# Side-chain swaps in a minibinder for a NifU family protein

The starting design is an 85-residue helical minibinder modelled against a NifU family protein from Chloroflexota.

Starting design: MSKDMKAMGKMLLAMAYKVKGMGSPKEIKKLADEAVETKSPEEIIKEGEEAVELLAKRAESEKDLMNLAILKGTLNHFKDMVKNQ

Target: MTDQTTTDEQRLKDLLQNISSYMEQYHNGWVKYVEFDGKVLKVQLGGACNGCDLTQTTLNGWIAGTIKPFFPQIESVEAV

This is the structural model for those sequences.
Amino acid sequence: MTDQTTTDEQRLKDLLQNISSYMEQYHNGWVKYVEFDGKVLKVQLGGACNGCDLTQTTLNGWIAGTIKPFFPQIESVEAV
Amino acid sequence: MSKDMKAMGKMLLAMAYKVKGMGSPKEIKKLADEAVETKSPEEIIKEGEEAVELLAKRAESEKDLMNLAILKGTLNHFKDMVKNQ
Repeated sequence: MTDQTTTDEQRLKDLLQNISSYMEQYHNGWVKYVEFDGKVLKVQLGGACNGCDLTQTTLNGWIAGTIKPFFPQIESVEAV
Repeated sequence: MSKDMKAMGKMLLAMAYKVKGMGSPKEIKKLADEAVETKSPEEIIKEGEEAVELLAKRAESEKDLMNLAILKGTLNHFKDMVKNQ
């Protein structure tokens, strides 16, 4: 039980790292894991202030839609 | 296309080209940058759908499944942007 929960957190972190790699490679941005309470995933979004091609709303929607198949319990993704 | 649609479309094309093995990361980025300016949104969607099919057939590792999820999420988000245009 505990190991499965820890594995899910690590999988979530790994997935966010992969998403961030695409953002970094193909436009000037990144996403970083902050915390996950079992329902709400908190992330930090960034990049050079003048280099992010996507709005925060679009990024939140894209990230949420991408991770939901792996983590259907997630209700929302919040940028902090 | 809007700025957000172009940015998402470029990412979708780059992911699709990577699945198809169409060059180094720099070459793929250049191809995607050019293609987003010449392809229709419908053509970009078709490229993404073909890439999903290809990656789904060969995905075995957890990393492959993560890449597939990212590709699918990107495709679906781009489709929603096109629909709501």

Helices 1 and 4 of the binder form most of the interface. In helix 1, Asp4, Ala7 and Met8 meet the target loop from Asp53 to Thr55. In helix 4, Ile70 lies against target Ile19, Tyr22 and their neighbours. Every statement about binding derives from predicted structures, and nothing has been measured. Below, residues belong to the binder unless labelled as the target's.

## Trial 1

Pro25 to Ile, Ile28 to Pro and Asn67 to Asp alter two residues grazing target Tyr26 and one hydrogen-bonded to target Tyr22. Computed binding is about level with the start, which is retained. Asp67 keeps the hydrogen bond, suggesting that either an amide or a carboxylate can serve. Ile25 and Pro28 make no steady contact.

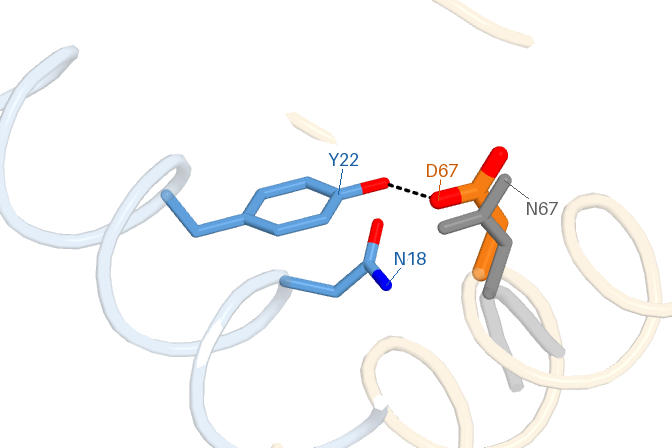
Asn67 to Asp beside target Asn18 and Tyr22, with the old side chain gray, the new one orange and target residues blue. Dashes in these pictures mark polar contacts in a single prediction; the text goes by what most predictions agree on, which may be fewer bonds.

## Trial 2

The swaps are Leu65 to Met, Ile70 to Met and Gly73 to Asn. Leu65 brushes target Phe70, Ile70 packs against target Leu15, Asn18, Ile19, Tyr22 and Thr66, and Gly73 scarcely reaches target Trp62 and Thr66.

The variant ranks higher and becomes the best design so far. Met70 trades target Leu15 and Asn18 for Trp62, while Asn73 hydrogen-bonds to target Thr66 and the backbone of target Trp62. Met65 remains marginal, and Lys18 and Pro25 settle against target Tyr26. Filling the space beside glycine with a polar side chain may help, though no swap is isolated.

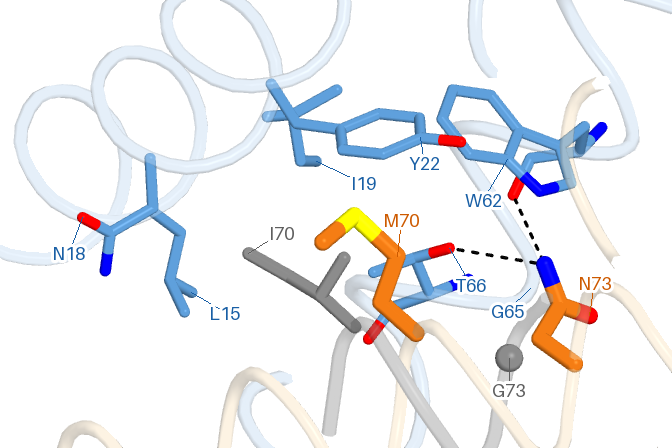
Ile70 to Met and Gly73 to Asn near target Ile19, Tyr22, Trp62 and Thr66.

## Trial 3

Lys3 to Arg replaces a residue in faint contact with target Asp53. The ranking hardly moves, and the swap is dropped. Arg3 forms a salt bridge with that aspartate, but an exposed ion pair may gain little over contact with water.

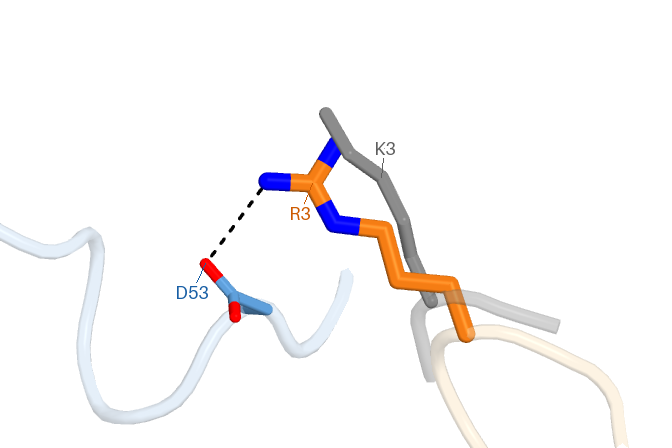
Lys3 to Arg beside target Asp53.

## Trial 4

Lys3 to Asn, Met8 to Phe and Ala69 to His change residues that respectively skim target Asp53, pack against target Leu54 and Trp62, and rest on target Phe70. Computed binding goes down sharply. Phe8 adds target Thr58, His69 keeps its partner and Asn3 stays peripheral, while Lys18 leaves target Tyr26. Either new ring might be too bulky.

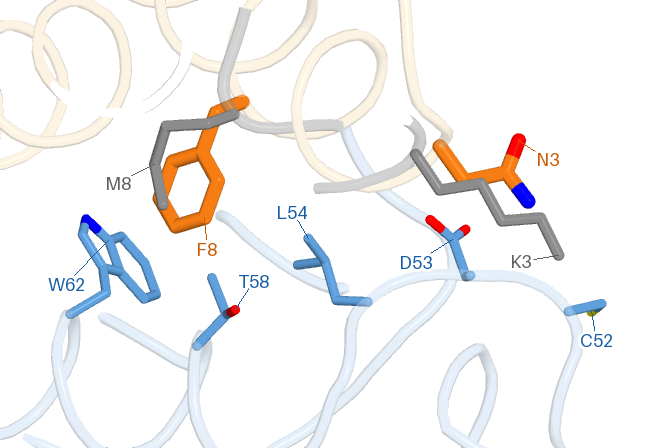
Met8 to Phe and Lys3 to Asn near target Asp53, Leu54, Thr58 and Trp62.

## Trial 5

Met15 to Arg, Lys18 to Glu and Pro25 to Gln replace one residue lying on target Tyr22 and two on target Tyr26. This design ranks far lower. Arg15 still meets its tyrosine, but Glu18 loses contact and Gln25 hydrogen-bonds to the target's Gln25 instead. The aromatic patch probably prefers nonpolar cover, including lysine's long hydrocarbon stem.

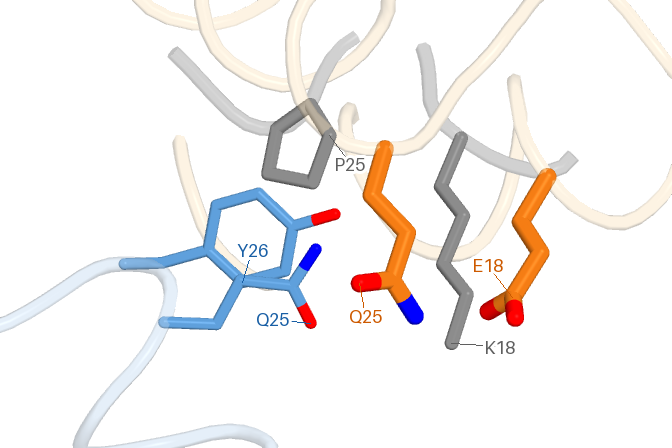
Pro25 to Gln and Lys18 to Glu near target Gln25 and Tyr26.

## Trial 6

Leu54 to Glu, Met70 to Ile and Thr74 to Pro are tried together. Leu54 has no steady target contact, Met70 sits centrally, and Thr74 hydrogen-bonds to target Trp62.

A large fall in computed binding follows. Glu54 stays off the interface, Ile70 regains its earlier partners, Pro74 merely packs against the tryptophan, and Asp4 releases target Thr55. Proline lacks a backbone NH and may distort helix 4.

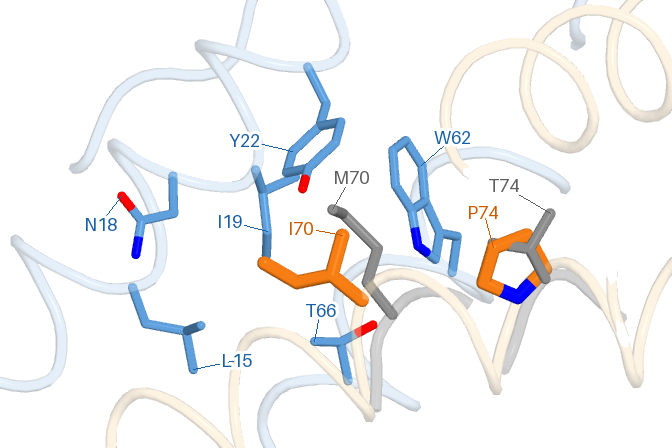
Met70 to Ile and Thr74 to Pro near target Ile19, Tyr22, Trp62 and Thr66.

## Trial 7

The swaps are Lys3 to Gln, Met66 to Gln and Thr74 to Val. Lys3 grazes target Asp53, Met66 lies against target Leu15 and Asn18, and Thr74 bonds to target Trp62.

Computed binding goes down. Gln3 loses contact, although Gln66 hydrogen-bonds to target Asn18 and reaches target Phe70. Val74 has threonine's shape without its hydroxyl, and both its hydrogen bond and those of Asn73 vanish, a plausible cause.

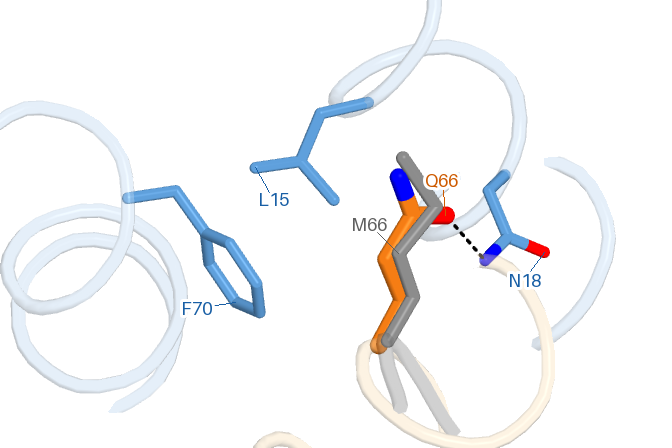
Met66 to Gln among target Leu15, Asn18 and Phe70.

## Trial 8

Lys3 to Asp, Asp4 to Met and Ala7 to Arg all face the target loop. Lys3 skims target Asp53, Asp4 hydrogen-bonds to target Thr55 and Thr58, and Ala7 fits against target Asp53 and Leu54.

The variant ranks much lower, and the binder shifts position. Asp3 makes no steady contact, Met4 only packs against target Thr55, and Arg7 bonds to the backbone of target His27. Lost hydrogen bonds and added bulk may both unseat helix 1.

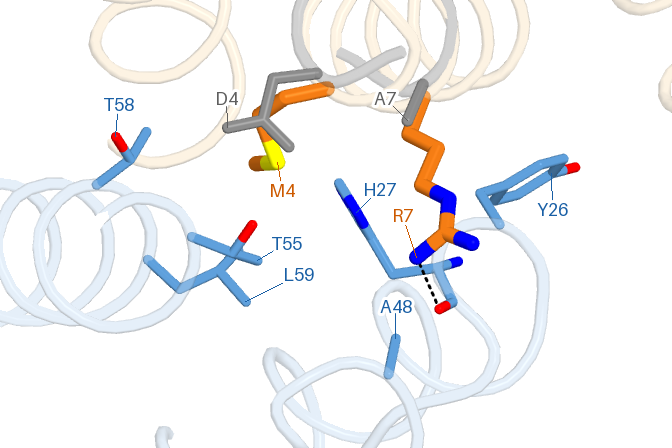
Asp4 to Met and Ala7 to Arg near target His27, Thr55 and Thr58, with the old binder laid onto the new pose.

## Trial 9

Ala7 to Phe, Ala69 to Phe and Thr74 to Asn enlarge residues touching the target's loop, Phe70 and Trp62, respectively. Computed binding drops steeply. Phe7 reaches target His27, Leu54 and Leu59, Phe69 keeps its partner, and Asn74 loses the hydrogen bond. Lys18 and Pro25 lift off target Tyr26, perhaps because the rings wedge the surfaces apart.

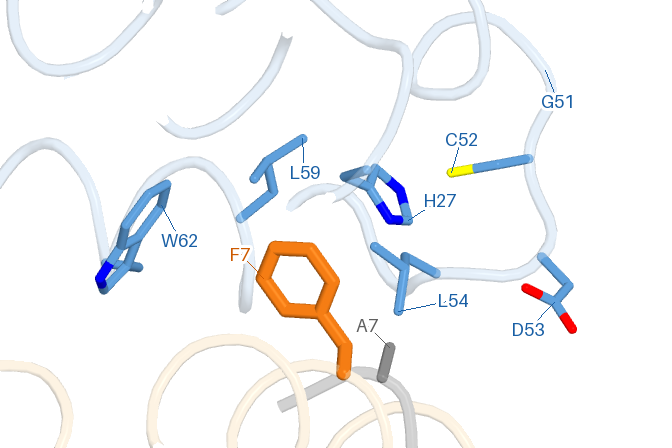
Ala7 to Phe near target His27, Leu54 and Leu59.

## Trial 10

Ala7 to Gly, Pro25 to Asp and Met70 to Leu affect contacts with the target's loop, its Tyr26 and the patch around its Trp62. The result ranks far below the best design so far. Leu70 keeps methionine's partners, but Gly7 barely reaches the loop and Asp25 moves to target Gln25. Glycine may loosen the helix, and aspartate offers tyrosine little nonpolar surface.

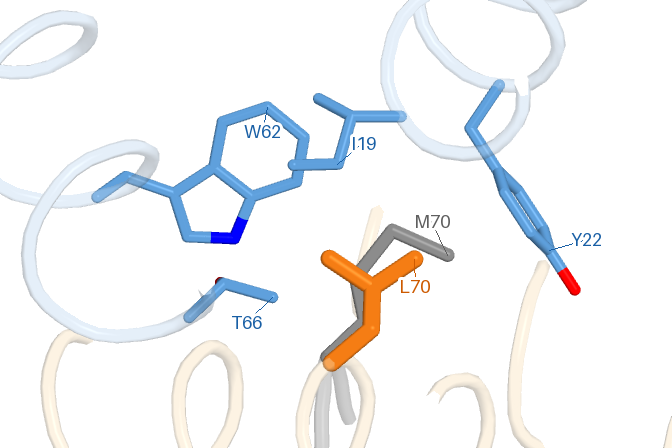
Met70 to Leu among target Ile19, Tyr22, Trp62 and Thr66.

## Trial 11

His77 to Glu replaces a residue packed against target Trp62. Computed binding goes up, making this the best design so far. Glu77 only brushes target Gly61 and Trp62, so the contacts do not explain the gain.

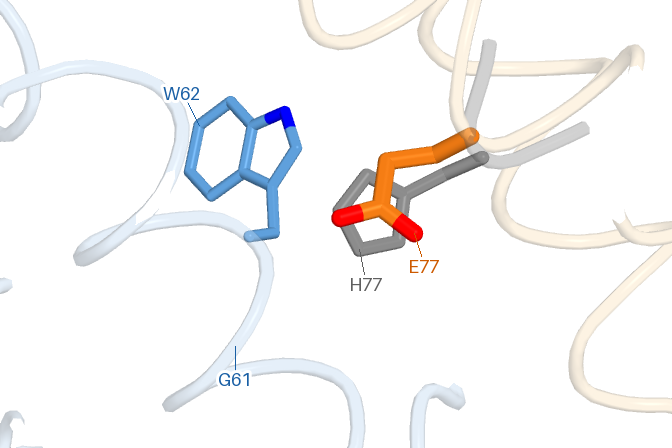
His77 to Glu beside target Gly61 and Trp62.

## Trial 12

The swaps are Lys10 to Arg, Pro25 to Ile and Thr38 to Lys. Lys10 grazes target His27 and Gly51, Pro25 rests on target Tyr26, and Thr38 has no steady contact.

The ranking is essentially unchanged, so none is kept. Ile25 covers target Gln25 as well as Tyr26, Arg10 skims target Asp53 and Lys38 stays clear. These peripheral changes appear tolerated.

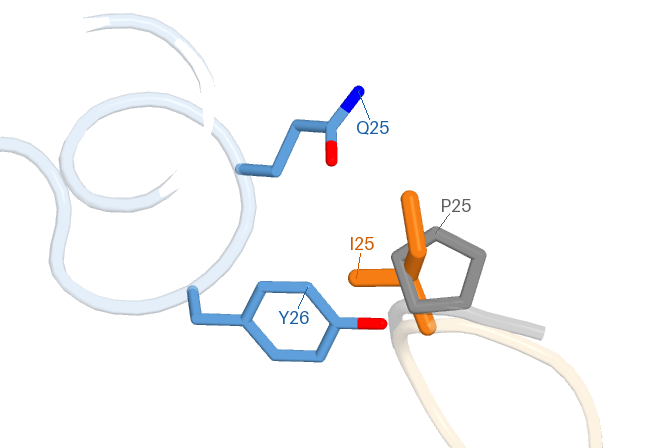
Pro25 to Ile beside target Gln25 and Tyr26.

## Trial 13

Asp4 to Lys, Lys10 to Arg and Pro25 to Glu replace the partner of target Thr55 and Thr58, a marginal lysine, and a contact with target Tyr26. Computed binding goes down by a wide margin. Lys4 holds only target Thr58, Arg10 remains marginal, and Glu25 leaves the tyrosine to bond with target Gln25. Since Arg10 is tolerated in trial 12, the other swaps are likelier causes.

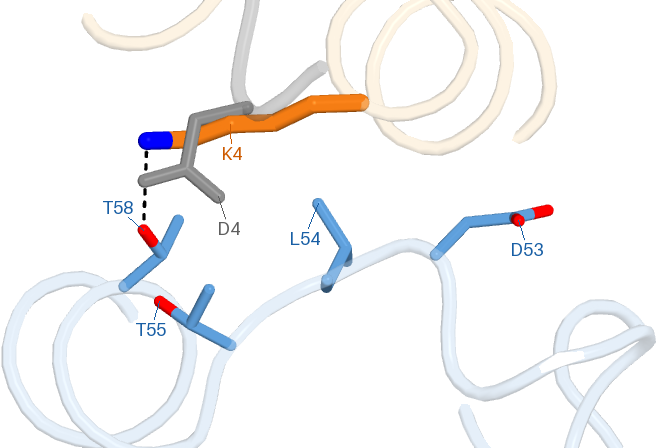
Lys replacing Asp4 near target Leu54, Thr55 and Thr58.

## Trial 14

Lys10 to Arg is made alone, where lysine lightly touches target His27 and Gly51. The variant ranks about equal and is set aside. Arg10 forms a salt bridge with target Asp53, which, as in trial 3, seems to add little.

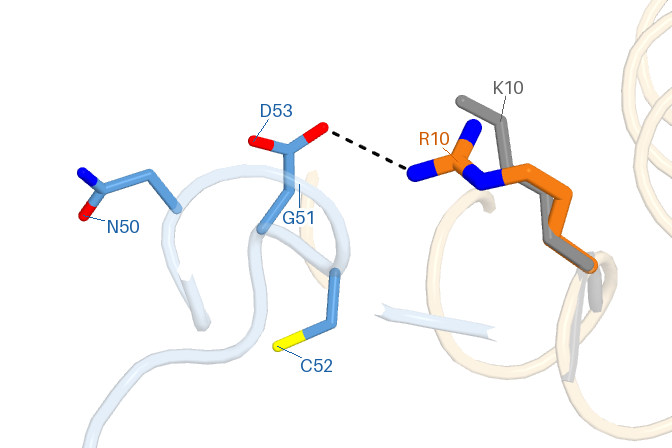
Lys10 to Arg near target Gly51 and Asp53.

## Trial 15

Lys3 to Arg, Pro25 to Ile and Lys72 to Arg change two residues now without steady target contact, plus the proline on target Tyr26. The combination ranks higher and is carried forward. Arg3 packs against target Asp53, Ile25 spans target Gln25 and Tyr26, and Arg72 makes no steady contact. Small packing gains may add up, but Arg3 and Ile25 each appeared earlier without benefit, so credit cannot be assigned.

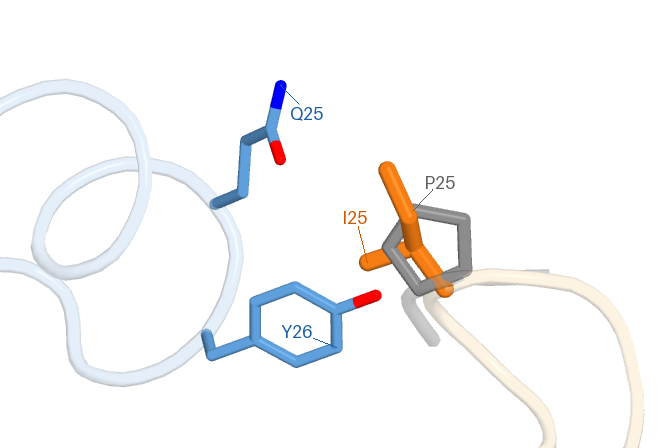
Pro25 to Ile with target Gln25 and Tyr26.

## Trial 16

Lys10 to Arg, Arg58 to Ile and Asp80 to Arg alter the lysine near target His27 and Gly51 and two residues lacking steady contact. Computed binding holds level, and the swaps are not adopted. Ile58 and Arg80 stay off the interface. Arg10 pairs with target Asp53 while Glu62 loses its salt bridge to target Arg11, possibly an even exchange.

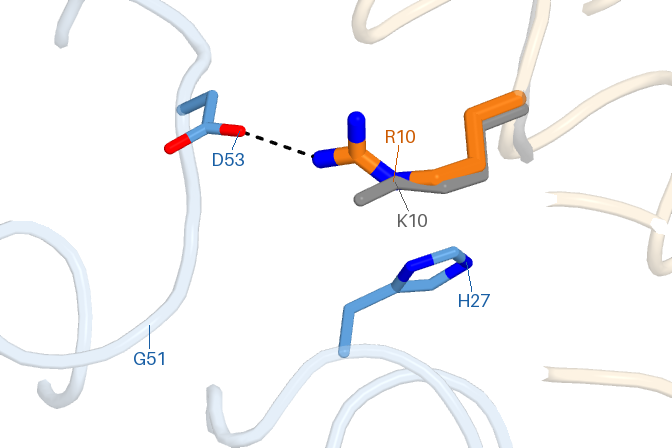
Lys10 to Arg near target His27, Gly51 and Asp53.

## The final design and what the target favors

The best design overall comes from trial 15 and carries the swaps of trials 2, 11 and 15. It ranks far higher than the start, with a confidently predicted interface.

Final design: MSRDMKAMGKMLLAMAYKVKGMGSIKEIKKLADEAVETKSPEEIIKEGEEAVELLAKRAESEKDMMNLAMLRNTLNEFKDMVKNQ

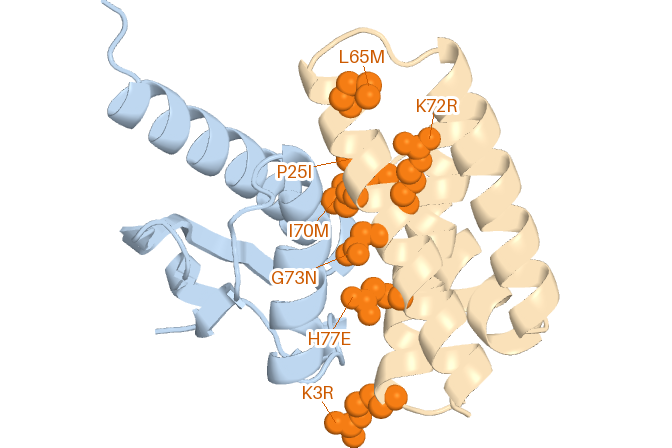
The final complex, with the target pale blue, the binder pale orange and side chains differing from the start as orange spheres.

The predictions favor a nonpolar centre, with Met8, Met11, Met15 and Met70 covering target Tyr22, Leu54 and Trp62. Around it, they favor short hydrogen-bonding side chains: Asp4 for target Thr55 and Thr58, Asn73 for target Thr66 and the Trp62 backbone, and Thr74 for target Trp62. Target Tyr26 appears to want hydrocarbon contact from Lys18 and from isoleucine or proline at position 25. Glutamate is preferred to histidine at position 77.

The predictions argue against replacing Asp4 or Thr74, enlarging Ala7 or Ala69, using glycine at position 7, or placing polar residues at position 25, although each of these was tried only alongside other swaps. An extra salt bridge to target Asp53 brings no computed gain by itself.